**Scientist:** Here is the target, the sulfur carrier protein ThiS from Thiomicrorhabdus: MNIIVNQQTLSFEHKVNMPKVIEEGKFIPPYAVLLNDEFLPKSQYQDTWLKENDKVEIVGAIQGG

And the starting antibody Fv, numbered sequentially along each chain: VH: EVQLVQSGAEVKKPGSSVKVSCKASGGSFSRYVISWVRQAPGQGLEWMGGIIPKLGDTNYAQKFQGRVTITADESTSTAYMELSSLRSEDTAVYYCARAANYDPLLDIWGQGTLVTVSS VL: NFMLTQPHSVSESPGKTVTISCTRSSGSIGSNNIYWYQQRPGSAPTTVIYRNTQRPSGVPDRFSGSIDSSSNSASLTISGLKTEDEADYYCQSVDIDTHSIVFGGGTKLTVL

Modelled complex:
């Protein structure tokens, strides 16, 4: 499964939710999330499962690594 | 050409609070992390925390958790840092700095605000 | 959790080369990028090296950064040392596990 995160493709072998995308990208809070150009509230991260070629923008993110 | 301009020096008594402002001009504010870094006289740089103004989401260094509050006002492009229960050890220059996008680099710094805590 | 340890001070003569080390206490120095700041007295820090080795526009090429895995350290090297280089220098990284920006203790460079 390929997910577009901040204009880069991340590949996952299994189904992933938003917290897993954030963890894999090594983003450091604070940040905001847009999913397919729509704002995603933090309260919805855990229950938001990504699909092939979903577009994720982690706004303000500092990437650790 | 983003600039960060901070509020002026303050003299405070122990036990009080201080609130320092950091106004951004000449560029984007809300989508960048604004960090606060302090420096006691003759000492090194110490990261206190940061905010993404777009949502007001914050991240605080463990040492300051419970005493520091970082806020932002998008309409005025201004971030704030409030430090409570001040002690003499809190005497320092307080800087705001903007992180580069997607990078831990603090690429734009305010001029610093001297806060003196004395009885 | 890791610390970045720098020498408290270094000194060298004009025209010579100085190296300032930044040693990571735990985990690999190569795990996260290293950033270097120059701070002159009374001024805010400014960037001299980012992402281990890169110079911002306007920083002279006599400033260089490097990583040494064997000593678990980063280094800032200043060649052709000038009196204007007299300043405090800080390395910085990020601790992913604690979500923190980490600074080294700082190094006072004296040009004699």
């Amino acid at each position: 499964m390929n997910i577009i995160v901040n204009q880069q493709t991340l590949s996952f072998e299994h189904k992933v939710n938003m917290p897993k995308v954030i963890e894999e990208g090594k983003f450091i809070p604070p940040y905001a999330v847009l999913l397919n150009d729509e704002f995603l509230p933090k309260s919805q991260y855990q229950d938001t499962w990504l699909k092939e070629n979903d577009k994720v923008e982690i706004v303000g993110a500092i990437q650790g690594g | 050409e983003v600039q960060l301009v901070q509020s002026g020096a303050e003299v405070k008594k122990p036990g009080s609070s201080v609130k320092v402002s950091c106004k951004a001009s000449g560029g984007s504010f809300s989508r960048y992390v604004i960090s606060w870094v302090r420096q006691a006289p003759g000492q090194g740089l110490e990261w206190m925390g940061g905010i993404i103004p777009k949502l007001g989401d914050t991240n605080y260094a463990q040492k300051f958790q419970g005493r520091v509050t970082i806020t932002a006002d998008e309409s005025t492009s201004t971030a704030y840092m409030e430090l409570s229960s001040l002690r003499s050890e809190d005497t320092a220059v307080y800087y705001c700095a903007r992180a580069a996008n997607y990078d831990p680099l603090l690429d734009i710094w305010g001029q610093g605000t001297l806060v003196t805590v004395s009885s | 959790n890791f610390m970045l340890t720098q020498p408290h001070s270094v000194s060298e003569s004009p025209g010579k080369t100085v190296t300032i080390s930044c040693t990571r206490s735990s985990g690999s120095i190569g795990s996260n990028n290293i950033y270097w700041y120059q701070q002159r007295p009374g001024s805010a820090p400014t960037t001299v090296i980012y992402r281990n080795t890169q110079r911002p526009s306007g920083v002279p090429d006599r400033f260089s950064g490097s990583i040494d895995s064997s000593s678990n350290s980063a280094s800032l090297t200043i060649s052709g040392l000038k009196t204007e280089d007299e300043a405090d220098y800080y390395c910085q990284s990020v601790d992913i596990d604690t979500h923190s920006i980490v600074f080294g203790g700082g190094t006072k460079l004296t040009v004699l």

How does it sit?

**Colleague:** Heavy-chain Val33, Ile52, Asp57 and Asn59 gather around the target's Pro29–Tyr31 loop, while heavy-chain Leu55 covers target Ala32 and Phe39. Heavy-chain Arg31 and Asp57 form salt bridges with target Glu57 and Lys42, respectively. Heavy-chain Tyr102 and Pro104 meet target Asn6, Ala61 and Ile62, and the light chain surrounds target Ile28. All structures and binding outcomes here are computed predictions, not measurements.

**Scientist:** Is the mutant with heavy-chain Ile52 to Leu and light-chain His99 to Lys going to bind worse?

**Colleague:** No, it is predicted to bind better and becomes the working design. The leucine keeps target Pro30 and Tyr31 and adds Ala32; the lysine, like histidine, lies against target Ile28 and Pro29. Either substitution could be responsible.

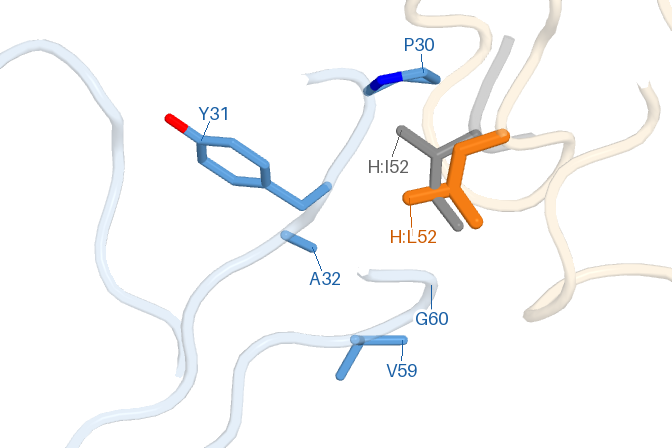
Heavy-chain Ile52 to Leu, old side chain gray and new orange, with target Pro30, Tyr31 and Ala32 blue. Only one of the repeated predictions is pictured each time, with dashes for its possible hydrogen bonds; the text goes by what most predictions agree on, which may be fewer bonds.

**Scientist:** Which way does affinity shift with heavy-chain Lys54 to Leu and Leu55 to Val, plus light-chain Ser100 to Val?

**Colleague:** Upward, by prediction, so all three carry forward. Heavy-chain Leu54 grazes target Ala32 and Val59, where lysine has no lasting contact, and heavy-chain Val55 retains target Ala32 and Phe39. Light-chain Val100 still skims target Ile28. Nonpolar side chains plausibly suit these greasy surfaces.

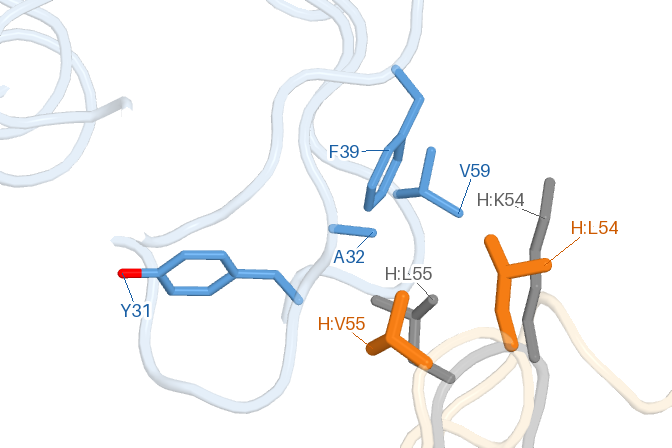
Heavy-chain Leu55 to Val and Lys54 to Leu beside target Ala32, Phe39 and Val59.

**Scientist:** Does binding get worse or better with heavy-chain Leu52 to Ile and Tyr102 to Asp?

**Colleague:** Far worse, as modelled. The antibody shifts, the isoleucine misses target Ala32, and the aspartate loses tyrosine's backbone hydrogen bond to target Ala61. A small acid may replace that ring poorly.

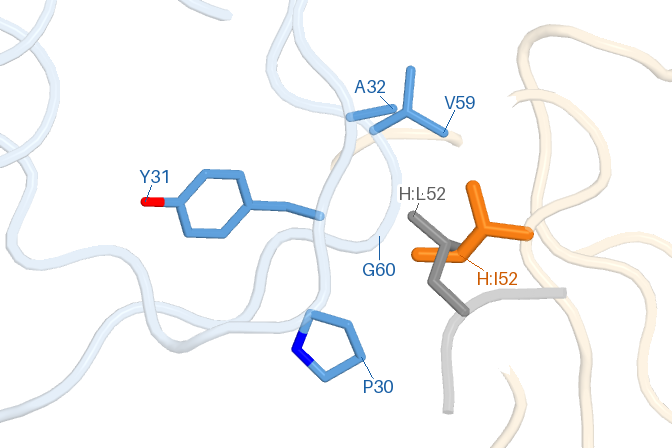
Heavy-chain Leu52 to Ile beside target Pro30, Tyr31 and Ala32.

**Scientist:** What is expected from heavy-chain Ile51 to Trp and Tyr102 to Gly, with light-chain Ser31 to Thr?

**Colleague:** Greatly diminished predicted binding. The glycine keeps the backbone bond to target Ala61 but loses packing against Asn6, suggesting the ring matters. The tryptophan, like isoleucine, only brushes target Pro30, while the threonine gains a backbone hydrogen bond to target Lys26.

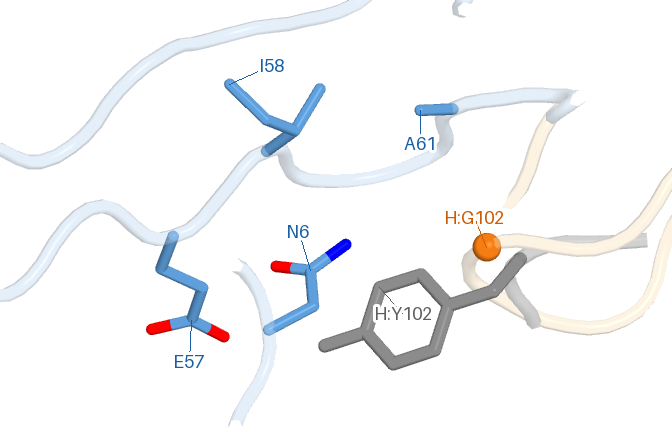
Heavy-chain Tyr102 to Gly beside target Asn6 and Ala61.

**Scientist:** Would heavy-chain Leu52 to Met and Asp103 to Phe, with light-chain Ile101 to His, mature affinity?

**Colleague:** No, computed affinity erodes sharply. The methionine trades target Ala32 for Val59, and the other two positions remain at the fringe of target Ile62. These contacts don't explain so large a drop.

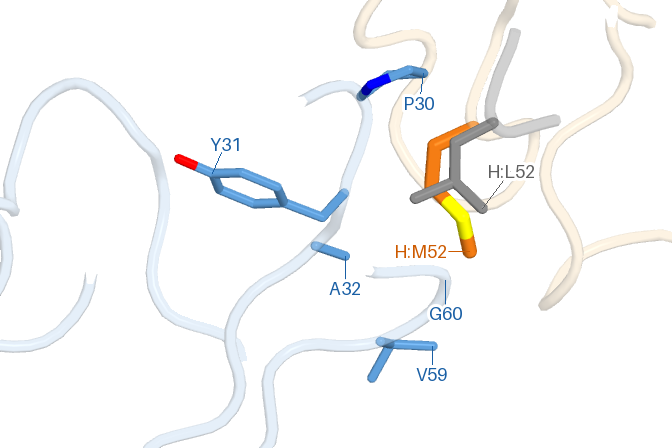
Heavy-chain Leu52 to Met beside target Ala32 and Val59.

**Scientist:** Would heavy-chain Leu52 to Ile and Pro104 to Asp be worth keeping?

**Colleague:** No, predicted binding declines steeply. The pose moves, the isoleucine exchanges target Ala32 for Gly60, and proline's contact with target Ile62 disappears. A carboxylate probably suits that hydrophobic neighbor badly.

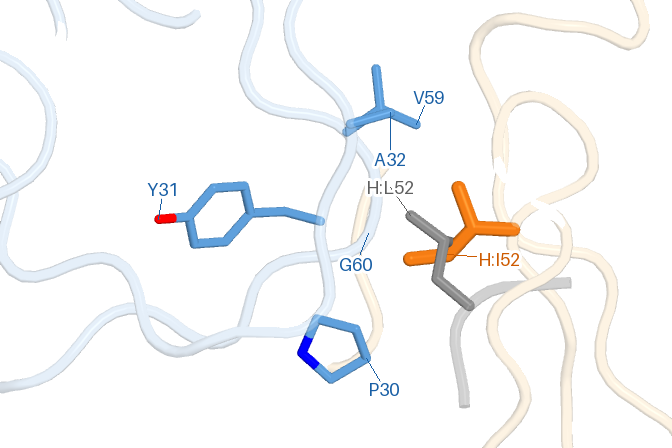
Heavy-chain Leu52 to Ile beside target Ala32 and Gly60.

**Scientist:** Will heavy-chain Val55 to Trp with Asp57 to Leu bind worse?

**Colleague:** Yes, far worse in the prediction. The tryptophan touches the same target residues as valine, Ala32 and Phe39. The leucine reaches target Ala32 but forfeits the salt bridge to Lys42, which nonpolar packing may not repay.

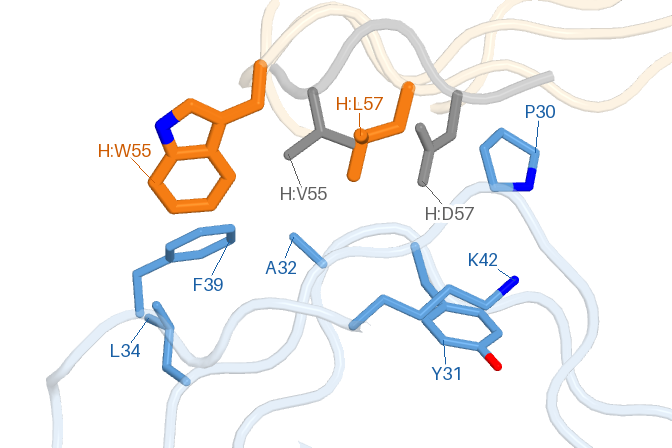
Heavy-chain Val55 to Trp and Asp57 to Leu beside target Ala32, Phe39 and Lys42.

**Scientist:** Predict the affinity shift for heavy-chain Asp103 to Phe with light-chain Ser31 to Leu and Val100 to Trp.

**Colleague:** A large drop is predicted. All three original residues sit at the interface's edge. Added bulk might crowd it, but this mutant cannot be placed reliably, so the cause is uncertain.

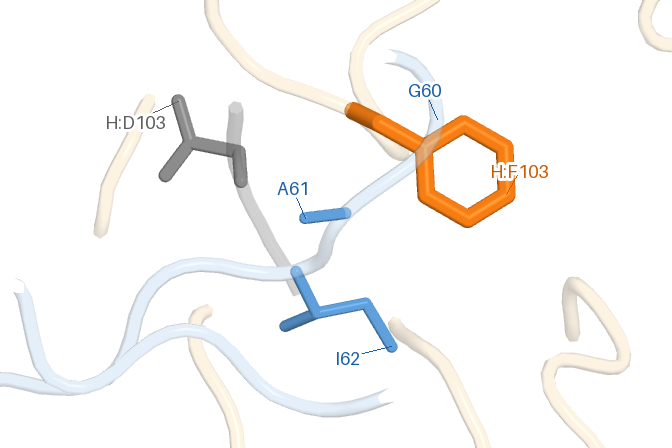
Heavy-chain Asp103 to Phe with target Gly60, Ala61 and Ile62.

**Scientist:** Is binding worse or better with heavy-chain Leu52 to Ile and Val55 to Gly?

**Colleague:** Better, by prediction, and this becomes the working design. The isoleucine releases target Ala32, and heavy-chain Leu54 takes over valine's packing against target Ala32 and Phe39. Glycine's flexibility may let that leucine settle. The gain comes despite heavy-chain Tyr102 and light-chain Asn32 losing hydrogen bonds to the target backbone.

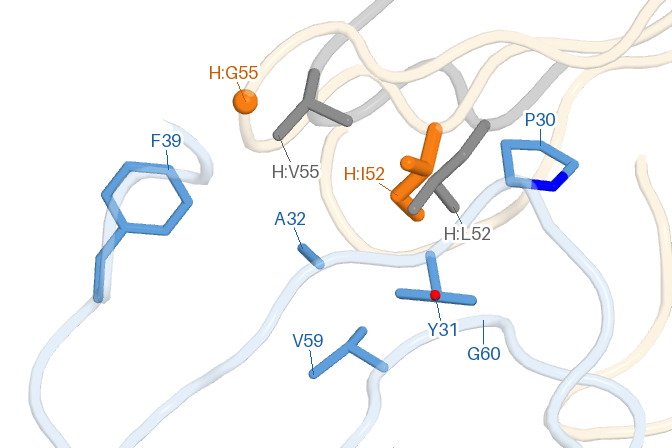
Heavy-chain Leu52 to Ile and Val55 to Gly beside target Pro30, Ala32 and Phe39.

**Scientist:** What outcome is expected for heavy-chain Gly50 to Ile and Asp57 to Lys?

**Colleague:** Much weaker modelled binding. In the working design, the aspartate touches target Pro30, hydrogen-bonds to Tyr31's backbone and pairs with Lys42. The new lysine loses both polar links and may repel target Lys42. The isoleucine, like glycine, only skims target Pro30.

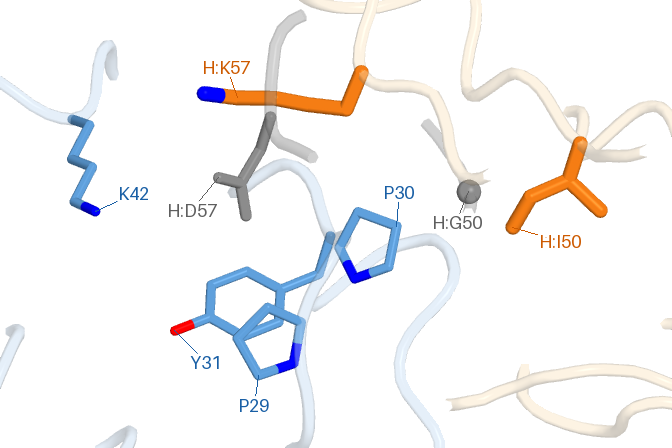
Heavy-chain Asp57 to Lys and Gly50 to Ile beside target Pro30, Tyr31 and Lys42.

**Scientist:** Are heavy-chain Leu54 to Tyr and Asn59 to Trp, with light-chain Lys99 to Thr, affinity-maturing?

**Colleague:** No, predicted affinity falls heavily. The tyrosine keeps target Phe39 but swaps Ala32 for Leu34. The tryptophan loses asparagine's hydrogen bond to the target's Pro29 backbone, while the threonine preserves lysine's contacts. The larger rings may fit poorly.

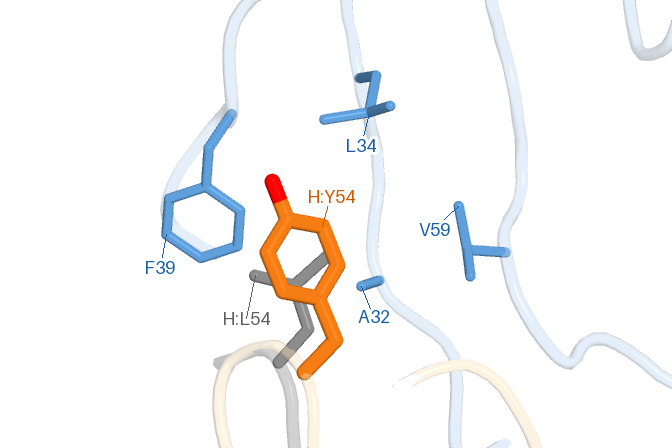
Heavy-chain Leu54 to Tyr beside target Ala32, Leu34 and Phe39.

**Scientist:** Are heavy-chain Arg31 to Lys and Ile52 to Arg worth adopting?

**Colleague:** No, expected binding declines greatly. The original arginine engages target Glu57 and Val59, and the isoleucine covers target Pro30 and Tyr31. Burying a charge against those rings could be costly, though no trustworthy pose emerges to show it.

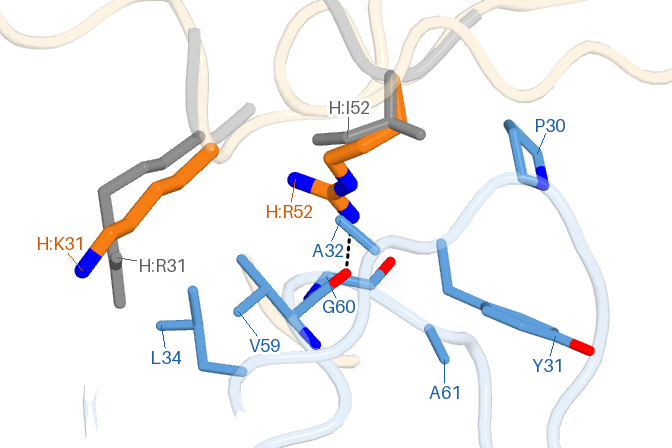
Heavy-chain Ile52 to Arg and Arg31 to Lys with target Pro30, Tyr31 and Val59.

**Scientist:** Will heavy-chain Asp57 to Ile with light-chain Lys99 to Glu bind worse?

**Colleague:** Yes, much worse, as computed. The isoleucine lies against target Pro30 and Ala32 without aspartate's polar links. The antibody shifts, and the glutamate leaves target Ile28 for Pro30 and Ile62, unpromising surroundings for an acid.

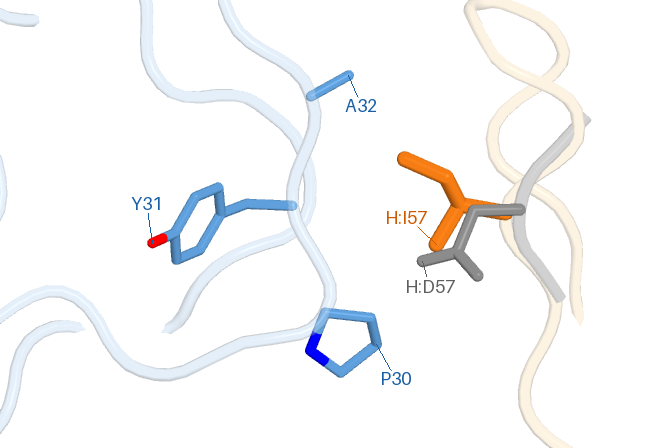
Heavy-chain Asp57 to Ile beside target Pro30 and Ala32, with the old binder overlaid on the new pose.

**Scientist:** Where does affinity go with heavy-chain Arg31 to Lys, Pro104 to Asp and Leu106 to Pro?

**Colleague:** Sharply downward, by prediction. The lysine keeps the bridge to target Glu57 but trades Val59 for Leu34, and the aspartate loses target Ile62. Heavy-chain position 106 makes no lasting contact either way, although proline could distort its loop.

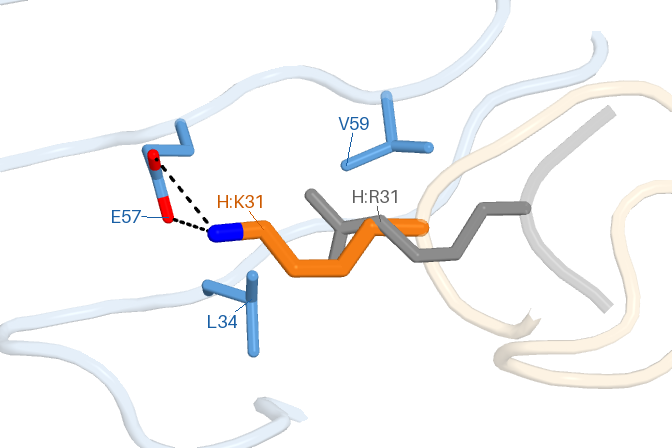
Heavy-chain Arg31 to Lys beside target Leu34, Glu57 and Val59.

**Scientist:** Do heavy-chain Asp57 to Phe, Asn59 to Tyr and Pro104 to Phe make binding worse or better?

**Colleague:** Far worse, as modelled. In a shifted pose, heavy-chain Phe57 covers target Pro30 through Ala32 without the salt bridge. The tyrosine hydrogen-bonds to the target backbone at Pro30 and Gly60 instead of Pro29, and heavy-chain Phe104 retains target Ile62. Extra packing apparently cannot replace the original polar links.

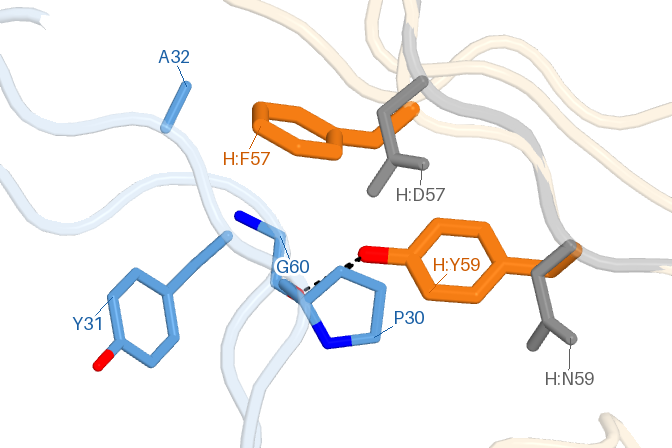
Heavy-chain Asp57 to Phe and Asn59 to Tyr beside target Pro30 and Gly60, with the old binder overlaid on the new pose.

**Scientist:** What should I expect from heavy-chain Asp57 to Ile and Pro104 to Asp?

**Colleague:** Diminished predicted binding. The pose shifts, and the isoleucine covers target Pro30 through Ala32, losing Lys42. The new aspartate leaves target Ile62 and hydrogen-bonds to the backbone of Gln63 and Gly64, perhaps compensating partly.

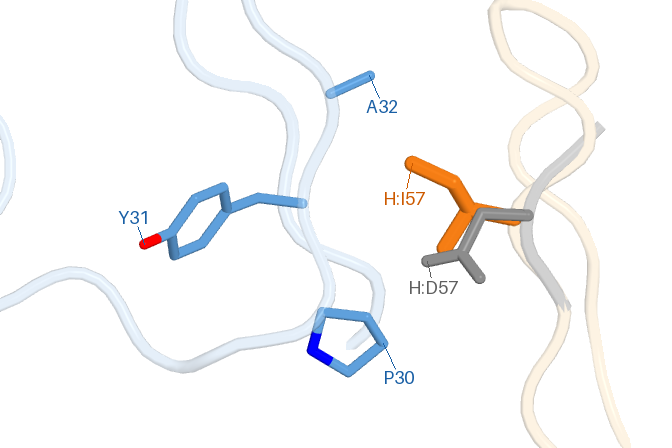
Heavy-chain Asp57 to Ile beside target Pro30, Tyr31 and Ala32, with the old binder overlaid on the new pose.

**Scientist:** Would heavy-chain Ile52 to Pro and Thr58 to Ser mature affinity?

**Colleague:** No, computed affinity erodes severely. The isoleucine rests on target Pro30 and Tyr31, while the threonine only grazes Pro30. Proline might bend the antibody loop unfavorably, but the mutant's placement is too uncertain to tell.

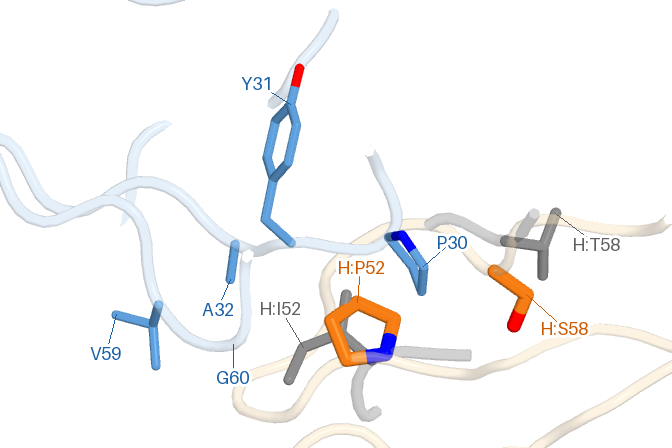
Heavy-chain Ile52 to Pro and Thr58 to Ser with target Pro30 and Tyr31.

**Scientist:** Which design ranks best overall?

**Colleague:** The one carrying heavy-chain Lys54 to Leu and Leu55 to Gly, with light-chain His99 to Lys and Ser100 to Val. It is predicted to bind far better than the start, with moderate confidence in its interface.

Its sequence is: VH: EVQLVQSGAEVKKPGSSVKVSCKASGGSFSRYVISWVRQAPGQGLEWMGGIIPLGGDTNYAQKFQGRVTITADESTSTAYMELSSLRSEDTAVYYCARAANYDPLLDIWGQGTLVTVSS VL: NFMLTQPHSVSESPGKTVTISCTRSSGSIGSNNIYWYQQRPGSAPTTVIYRNTQRPSGVPDRFSGSIDSSSNSASLTISGLKTEDEADYYCQSVDIDTKVIVFGGGTKLTVL

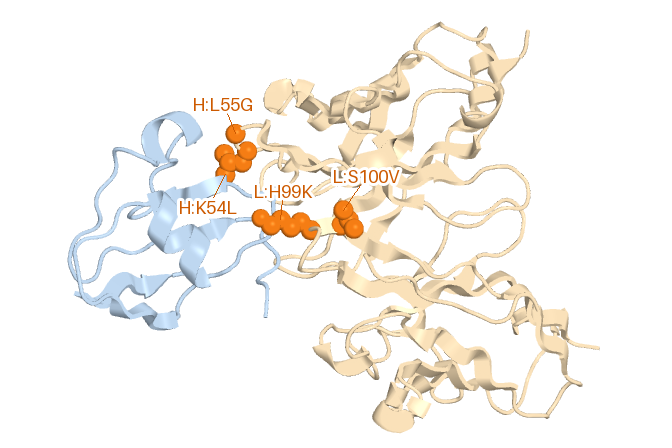
The final complex, target pale blue and binder pale orange, with side chains differing from the start as orange spheres.

**Scientist:** What does this target want from a binder?

**Colleague:** The predictions favor nonpolar packing flanked by polar anchors. Heavy-chain Val33 and Ile52 cover target Pro30; heavy-chain Leu54, beside a flexible glycine, covers target Ala32 and Phe39; heavy-chain Pro104 meets target Ile62; and light-chain Ile96 and Lys99 lie against target Ile28.

The anchors are heavy-chain Asp57 for target Lys42, heavy-chain Asn59 for the target's Pro29 backbone, and heavy-chain Arg31 and Tyr102, both engaging target Glu57 and Val59.

Since substitutions come in groups, individual blame is inferred. Still, in the heavy chain, the predictions argue against replacing Asp57 or Pro104, removing the Tyr102 ring, or putting arginine or proline at position 52.